# Fitting a helical minibinder to a halobacterial translational repressor

A valine sits on one of the target's helices with glutamates on either side, a nonpolar side chain in acidic surroundings. The target is the cytotoxic translational repressor of a toxin-antitoxin stability system from Halobacteria, possibly one domain of it. The binder is a 94-residue protein with three helices.

Target sequence: MAHEVVLTETLVETLEQFETDDAERIINKLEDIGDFPDHFLDRLKNHPGYKLRVGDFRVLIDWDKDNEVIYAIDAFERKKEYRELGKYREVWGSWRDDE

Starting binder sequence: MDPEVLREGERAYRKMVEKYERAKARVGEHVGRVLVAWAEQLMRRLRRAYRILAAQPDPDRELLRKLADLLRKVEALYRRVRVLYEEERARRRQ

Folding the sequences together gives this model.
Amino acid sequence: MAHEVVLTETLVETLEQFETDDAERIINKLEDIGDFPDHFLDRLKNHPGYKLRVGDFRVLIDWDKDNEVIYAIDAFERKKEYRELGKYREVWGSWRDDE
Amino acid sequence: MDPEVLREGERAYRKMVEKYERAKARVGEHVGRVLVAWAEQLMRRLRRAYRILAAQPDPDRELLRKLADLLRKVEALYRRVRVLYEEERARRRQ
Repeated sequence: MAHEVVLTETLVETLEQFETDDAERIINKLEDIGDFPDHFLDRLKNHPGYKLRVGDFRVLIDWDKDNEVIYAIDAFERKKEYRELGKYREVWGSWRDDE
Repeated sequence: MDPEVLREGERAYRKMVEKYERAKARVGEHVGRVLVAWAEQLMRRLRRAYRILAAQPDPDRELLRKLADLLRKVEALYRRVRVLYEEERARRRQ
């Protein structure tokens, strides 16, 4: 059964600022990962999240395996990964529905 | 009776409308693909919520009505956002 992929408002606003082709590549990739998340998602070191690689970009992922939901939180260039991950440590999981 | 899915859905809908109107007014903005994807995701979420709540014993009919109303609004917006996206694609092909 395919995982549901959820786009957060933060991701949407980030992608609006990207070049059109880059945003489209990220969105298209996100639509593909629900069937095979293990194939596409890499666990982050020292962080509860996952990342999705899309060319030179990384998408920050909160993978709720129990509910089979993939939250796409934000996107950034791979070279900025360390700085961008810091923004989410204290608010991790805040985008999830109450369960 | 104010479940989080209805509140979040209404907020998302309002944001989508704002972004759609802004994109309609701006030359060179290509946000249609993102808005299509976001509207599709919201429709799936609202349909699932409706199905689950409608299957409850003694379902909350007022909540179901509000979900159906919101779903209809998002579906109407989706059709407009699809047109925006197709227009953006046509410009890029030229």

Every structure and every change in binding described here is a computed prediction, not a measurement.

The valine is target V12. In the starting design, binder helix 2 lays V34 and W38 against it, while helix 1 pairs K15 and K19 with target E9, E13 and E16. Each candidate introduces one or two swaps into the current lead, the best binder design so far, and is compared with it.

## Helix 2 and the surface around target V12

If H to V at position 30 and Q to F at position 41 are introduced into the binder, binding is predicted to improve. Binder V30 keeps the histidine's contact with target T20 and adds E16. Where Q41 touched target V6, F41 lies among target V5, L7, L30 and E31. An aromatic ring plausibly suits this largely nonpolar patch between strand and helix, although neither swap is tested alone. Both carry forward into the current lead.

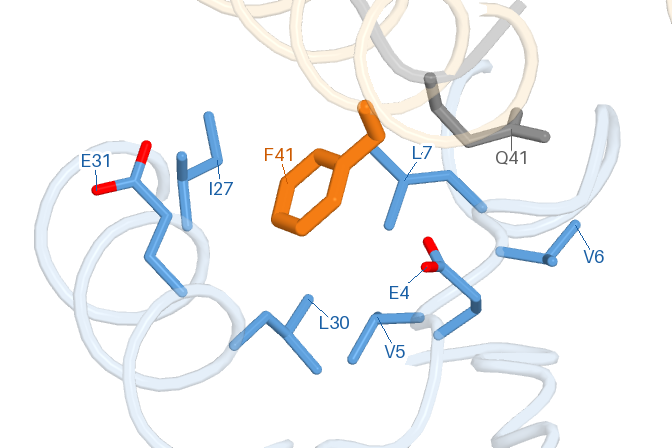
Q to F at position 41, with the old side chain in gray, the new one in orange and target residues, including V5, L7, L30 and E31, in blue. Throughout, dashed lines are the polar contacts of just the one model drawn; the text goes by what most predictions agree on, which may be fewer bonds.

The predicted effect of V to F at position 34 with R to S at position 48 is a large reduction in binding. Binder V34 nestles against target V12, L15 and E16. In the candidate, the binder docks differently, and F34 occupies the patch around target V5, L7 and L30. S48 also gives up the arginine's salt bridge to target E4 and its hydrogen bond to the backbone of A2. The ring may be too large for the valine's place, but either swap could contribute, and neither is kept.

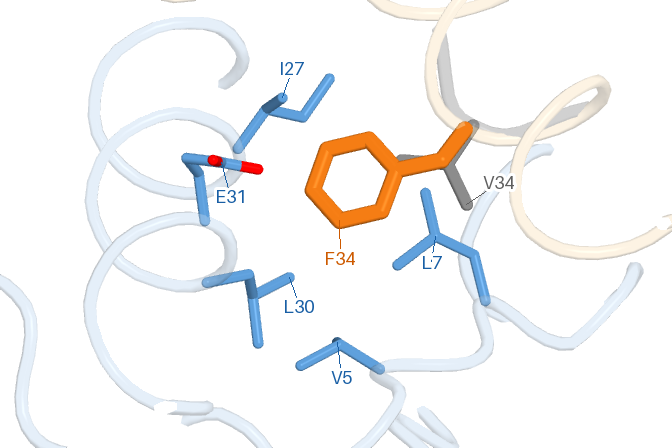
V to F at position 34 near target V5, L7, I27, L30 and E31, with the old binder laid onto the new pose.

For the candidate with V to M at position 30 and V to P at position 31, the computed strength of binding shrinks sharply. Both valines touch target E16 in the current lead, whereas the candidate cannot be placed reliably on the target. Proline lacks the backbone amide hydrogen that helical hydrogen bonding uses, so distortion of helix 2 is a reasonable inference, though the methionine's share is unknown. Both valines stay.

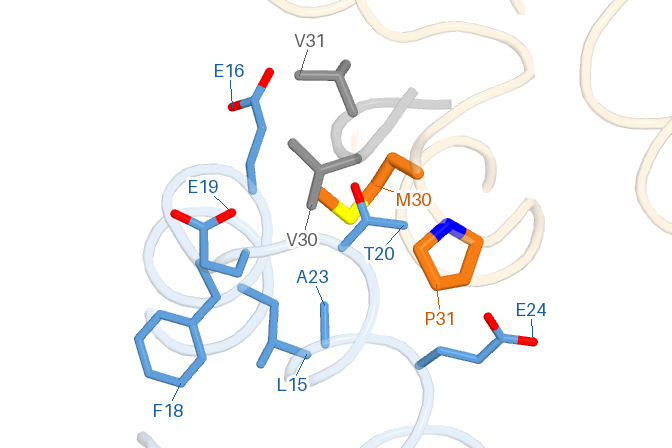
V to M at position 30 and V to P at position 31, near target L15, E16, T20 and A23.

If K to L at position 19 and E to H at position 29 are introduced, binding is expected to weaken greatly. Binder K19 rests on target V12 and forms salt bridges with E13 and E16, which leucine cannot do. The binder shifts, bringing L19 to target T20 and E24, while H29 loses the glutamate's contact with T20. Binder R33 also loses its salt bridge to target E24. The lysine's charge may help align the helices, but the two swaps are not separated. The candidate is set aside.

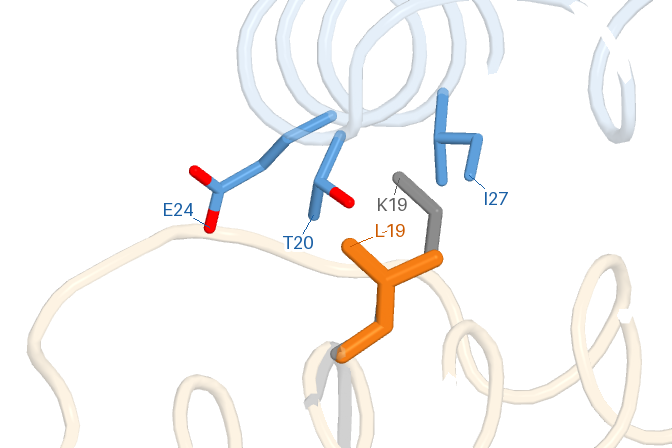
K to L at position 19 near target T20, E24 and I27, with the old binder laid onto the new pose.

The effect of V to A at position 34, judged against the current lead, is a large reduction in predicted binding. No dependable bound arrangement emerges. Alanine favors helices, but it lacks valine's two branching methyl groups and probably leaves a gap against target V12, L15 and E16. Valine is retained.

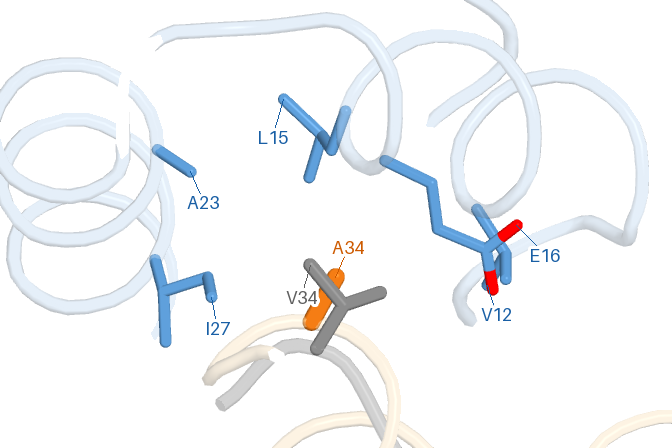
V to A at position 34 near target V12, L15 and E16, with the candidate laid onto the earlier design's pose.

With V to Y at position 34, modelled binding also falls steeply, and the binder's placement is again uncertain. Tyrosine brings a bulky ring and a hydroxyl to the space beside target V12 and L15. Taken with alanine and the phenylalanine candidate, this suggests a site fitted closely to valine's size. The current lead stands.

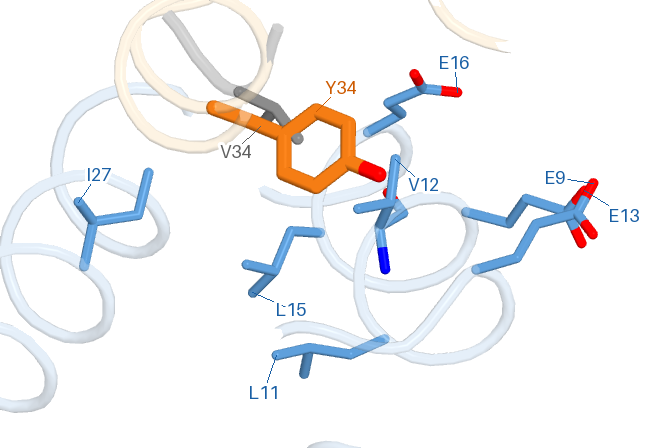
V to Y at position 34 near target V12, L15, E16 and I27, with the candidate laid onto the earlier design's pose.

If W to F at position 38 is introduced, binding is predicted to become much weaker. Binder W38 covers target L7, E9 and V12 and forms a hydrogen bond to the backbone of L7. Phenylalanine is smaller and has no ring NH to donate, and the candidate finds no convincing position on the target. Lost surface, the lost bond or both could be responsible. Tryptophan stays.

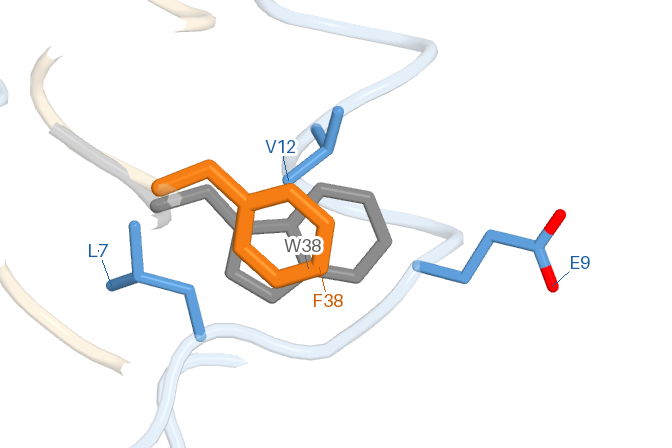
W to F at position 38 near target L7, E9 and V12, with the candidate laid onto the earlier design's pose.

## Helix 3 and the flank of helix 2

The computed effect of R to A at position 93 is an improvement in binding. This position lies at the end of helix 3, where neither side chain touches the target consistently, so the contacts do not explain the gain. A93 joins the current lead.

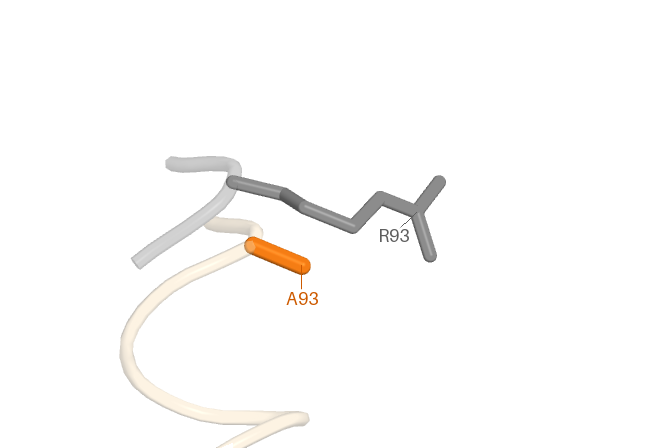
R to A at position 93, with no target residue close enough to be drawn.

For the candidate with E to R at position 40, the predicted strength of binding shrinks. Binder E40, on helix 2, sits near the like charge of target E31. In the candidate, both R40 and binder R44 form salt bridges with that glutamate. These contacts look favorable and leave the loss unexplained: a new salt bridge does not guarantee a better design. The swap is dropped.

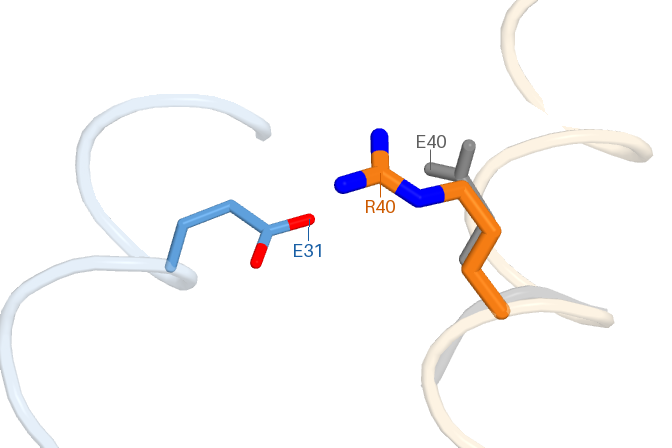
E to R at position 40, beside target E31.

If V to Y at position 34 and E to R at position 40 are introduced together, expected binding weakens severely. The candidate has no trustworthy docking from which to read new contacts. Tyrosine alone already has this effect, probably by crowding target V12 and L15, and a positive charge at position 40 does not rescue it. The current lead is unchanged.

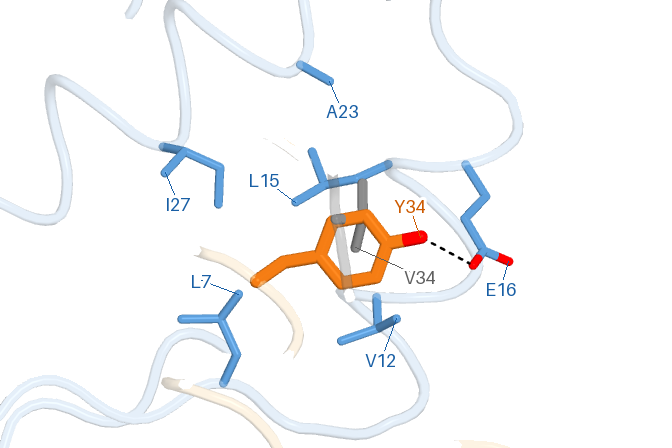
V to Y at position 34, near target V12, L15, E16 and I27.

## The target's acidic tail, strands and neighboring helices

The predicted effect of E to R at position 4 with R to F at position 33 is an improvement in binding. Binder E4, on helix 1, only grazes D97 and D98 in the target's tail. R4 forms salt bridges with target D64 and D98, hydrogen-bonds to Y71 and leans on D97, despite the nearby positive charge of target R96.

On helix 2, F33 gives up the arginine's salt bridge to target E24, but still touches E24 and I27 and adds A23. Better charge matching at one site and more nonpolar contact at the other could each contribute. This candidate becomes the current lead.

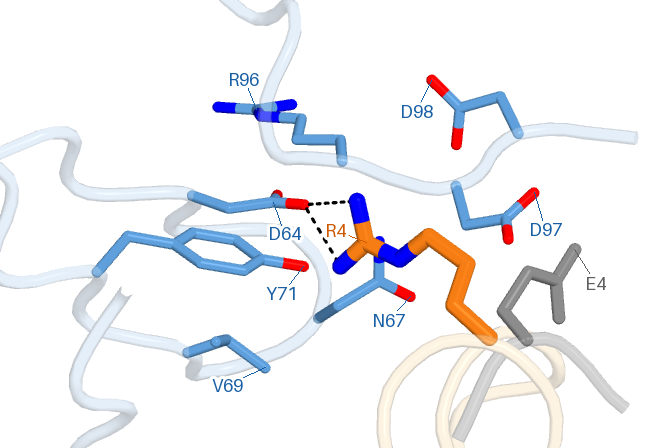
E to R at position 4, among target D64, Y71, R96, D97 and D98.

With W to R at position 38, the modelled strength of binding shrinks greatly. Binder R38 gains a salt bridge to target E9 and still touches V12, but loses both the packing and the backbone hydrogen bond at L7. Binder K19 also loses its bridge to target E13. As with phenylalanine, the result suggests that this site needs tryptophan's broad ring and well-placed donor. W38 remains.

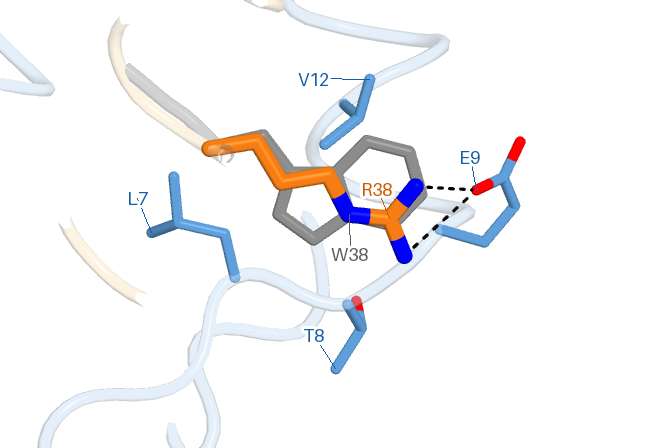
W to R at position 38, near target L7, T8, E9 and V12.

If D to T at position 2 and R to Y at position 45 are introduced, binding is predicted to weaken. In the binder's opening loop, T2 loses the aspartate's contact with target N67. On helix 2, Y45 keeps target V6 but no longer reaches target E4. Binder R4 and R7 also lose packing against target D97, although binder K15 gains a salt bridge to E9. A looser fit along the strand and tail may explain the decline, and neither swap is kept.

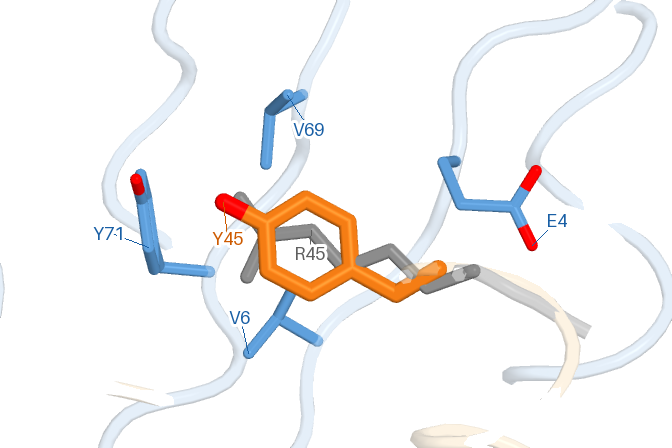
R to Y at position 45, near target E4, V6, V69 and Y71.

The effect of E to L at position 8 with F to W at position 33 is a large reduction in computed binding. Binder E8, on helix 1, hydrogen-bonds to target Y71 and the backbone of D97, whereas L8 merely touches D97. W33 loses the phenylalanine's contact with target A23, and binder R4 loses its bonds to target D64 and Y71. A disrupted polar network is a plausible cause, though the larger ring may also matter. The current lead holds.

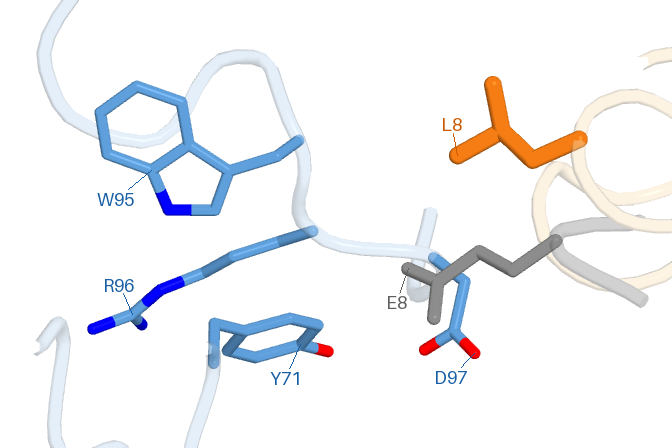
E to L at position 8, near target Y71, W95, R96 and D97.

## The charged rim near target E9 and E4

For the candidate with K to R at position 15, predicted binding persists at about the same strength. Both side chains reach from helix 1 to target E9. Arginine adds a salt bridge there, and binder R45 gains one with target E4. Such pairs may yield little because water competes for the charges. Lysine stays.

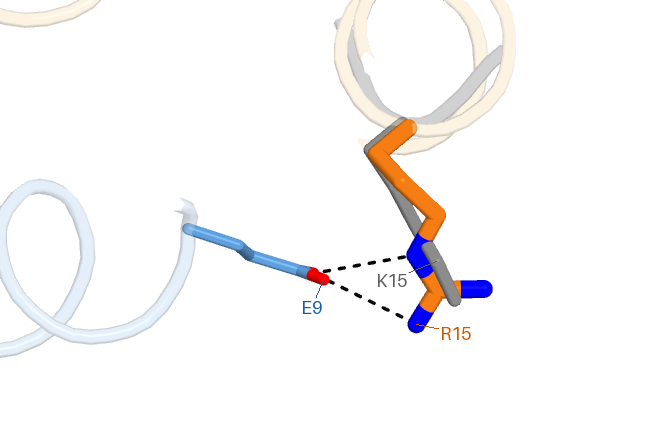
K to R at position 15, beside target E9.

If V to W at position 30 and R to E at position 48 are introduced, binding is expected to stay about the same. Binder W30 makes no lasting contact where valine touched target E16 and T20. E48 loses the arginine's salt bridges to target E4 and E68 and its hydrogen bond to A2, and puts a like charge beside E4. The contacts do not explain why this costs so little; both positions may be tolerant, or the swaps may offset each other. Neither is adopted.

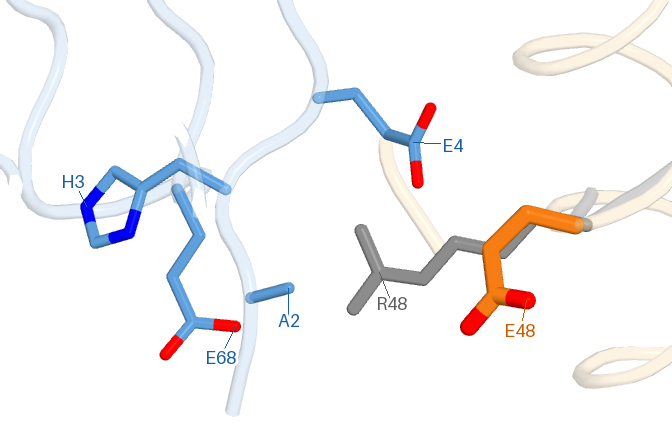
R to E at position 48, near target A2, H3, E4 and E68.

## The whole interface

The best design overall carries E to R at position 4, H to V at position 30, R to F at position 33, Q to F at position 41 and R to A at position 93. Its predicted binding is far better than that of the starting design, and its interface is modelled with confidence.

Final binder sequence: MDPRVLREGERAYRKMVEKYERAKARVGEVVGFVLVAWAEFLMRRLRRAYRILAAQPDPDRELLRKLADLLRKVEALYRRVRVLYEEERARRAQ

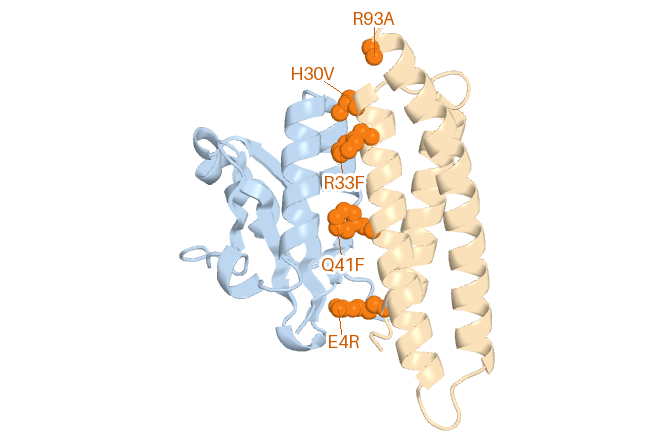
The final complex, with the target in pale blue, the binder in pale orange and side chains that differ from the start as orange spheres.

The predictions favor a closely fitted nonpolar center on helix 2. The clearest evidence is for a compact valine at binder position 34, against target V12 and L15, and a tryptophan at position 38, bonded to the backbone of target L7. Phenylalanines at positions 33 and 41 extend this surface, although each arrives with a partner swap and cannot be credited alone.

Around that center, the favored design has arginine at position 4 facing target D64 and D98, glutamate at position 8 bonded to target Y71, and lysine at position 19 between target E13 and E16. These preferences also rest on paired swaps. Position 15 accepts lysine or arginine, and alanine is favored at position 93 without any evident contact.

The predictions argue against shrinking or enlarging V34, replacing W38 and, less certainly, putting proline in helix 2 or leucine at positions 8 and 19. They also give no reward for salt bridges as such: arginine at position 15, 38 or 40 creates one with this acidic target, yet none of these swaps improves predicted binding.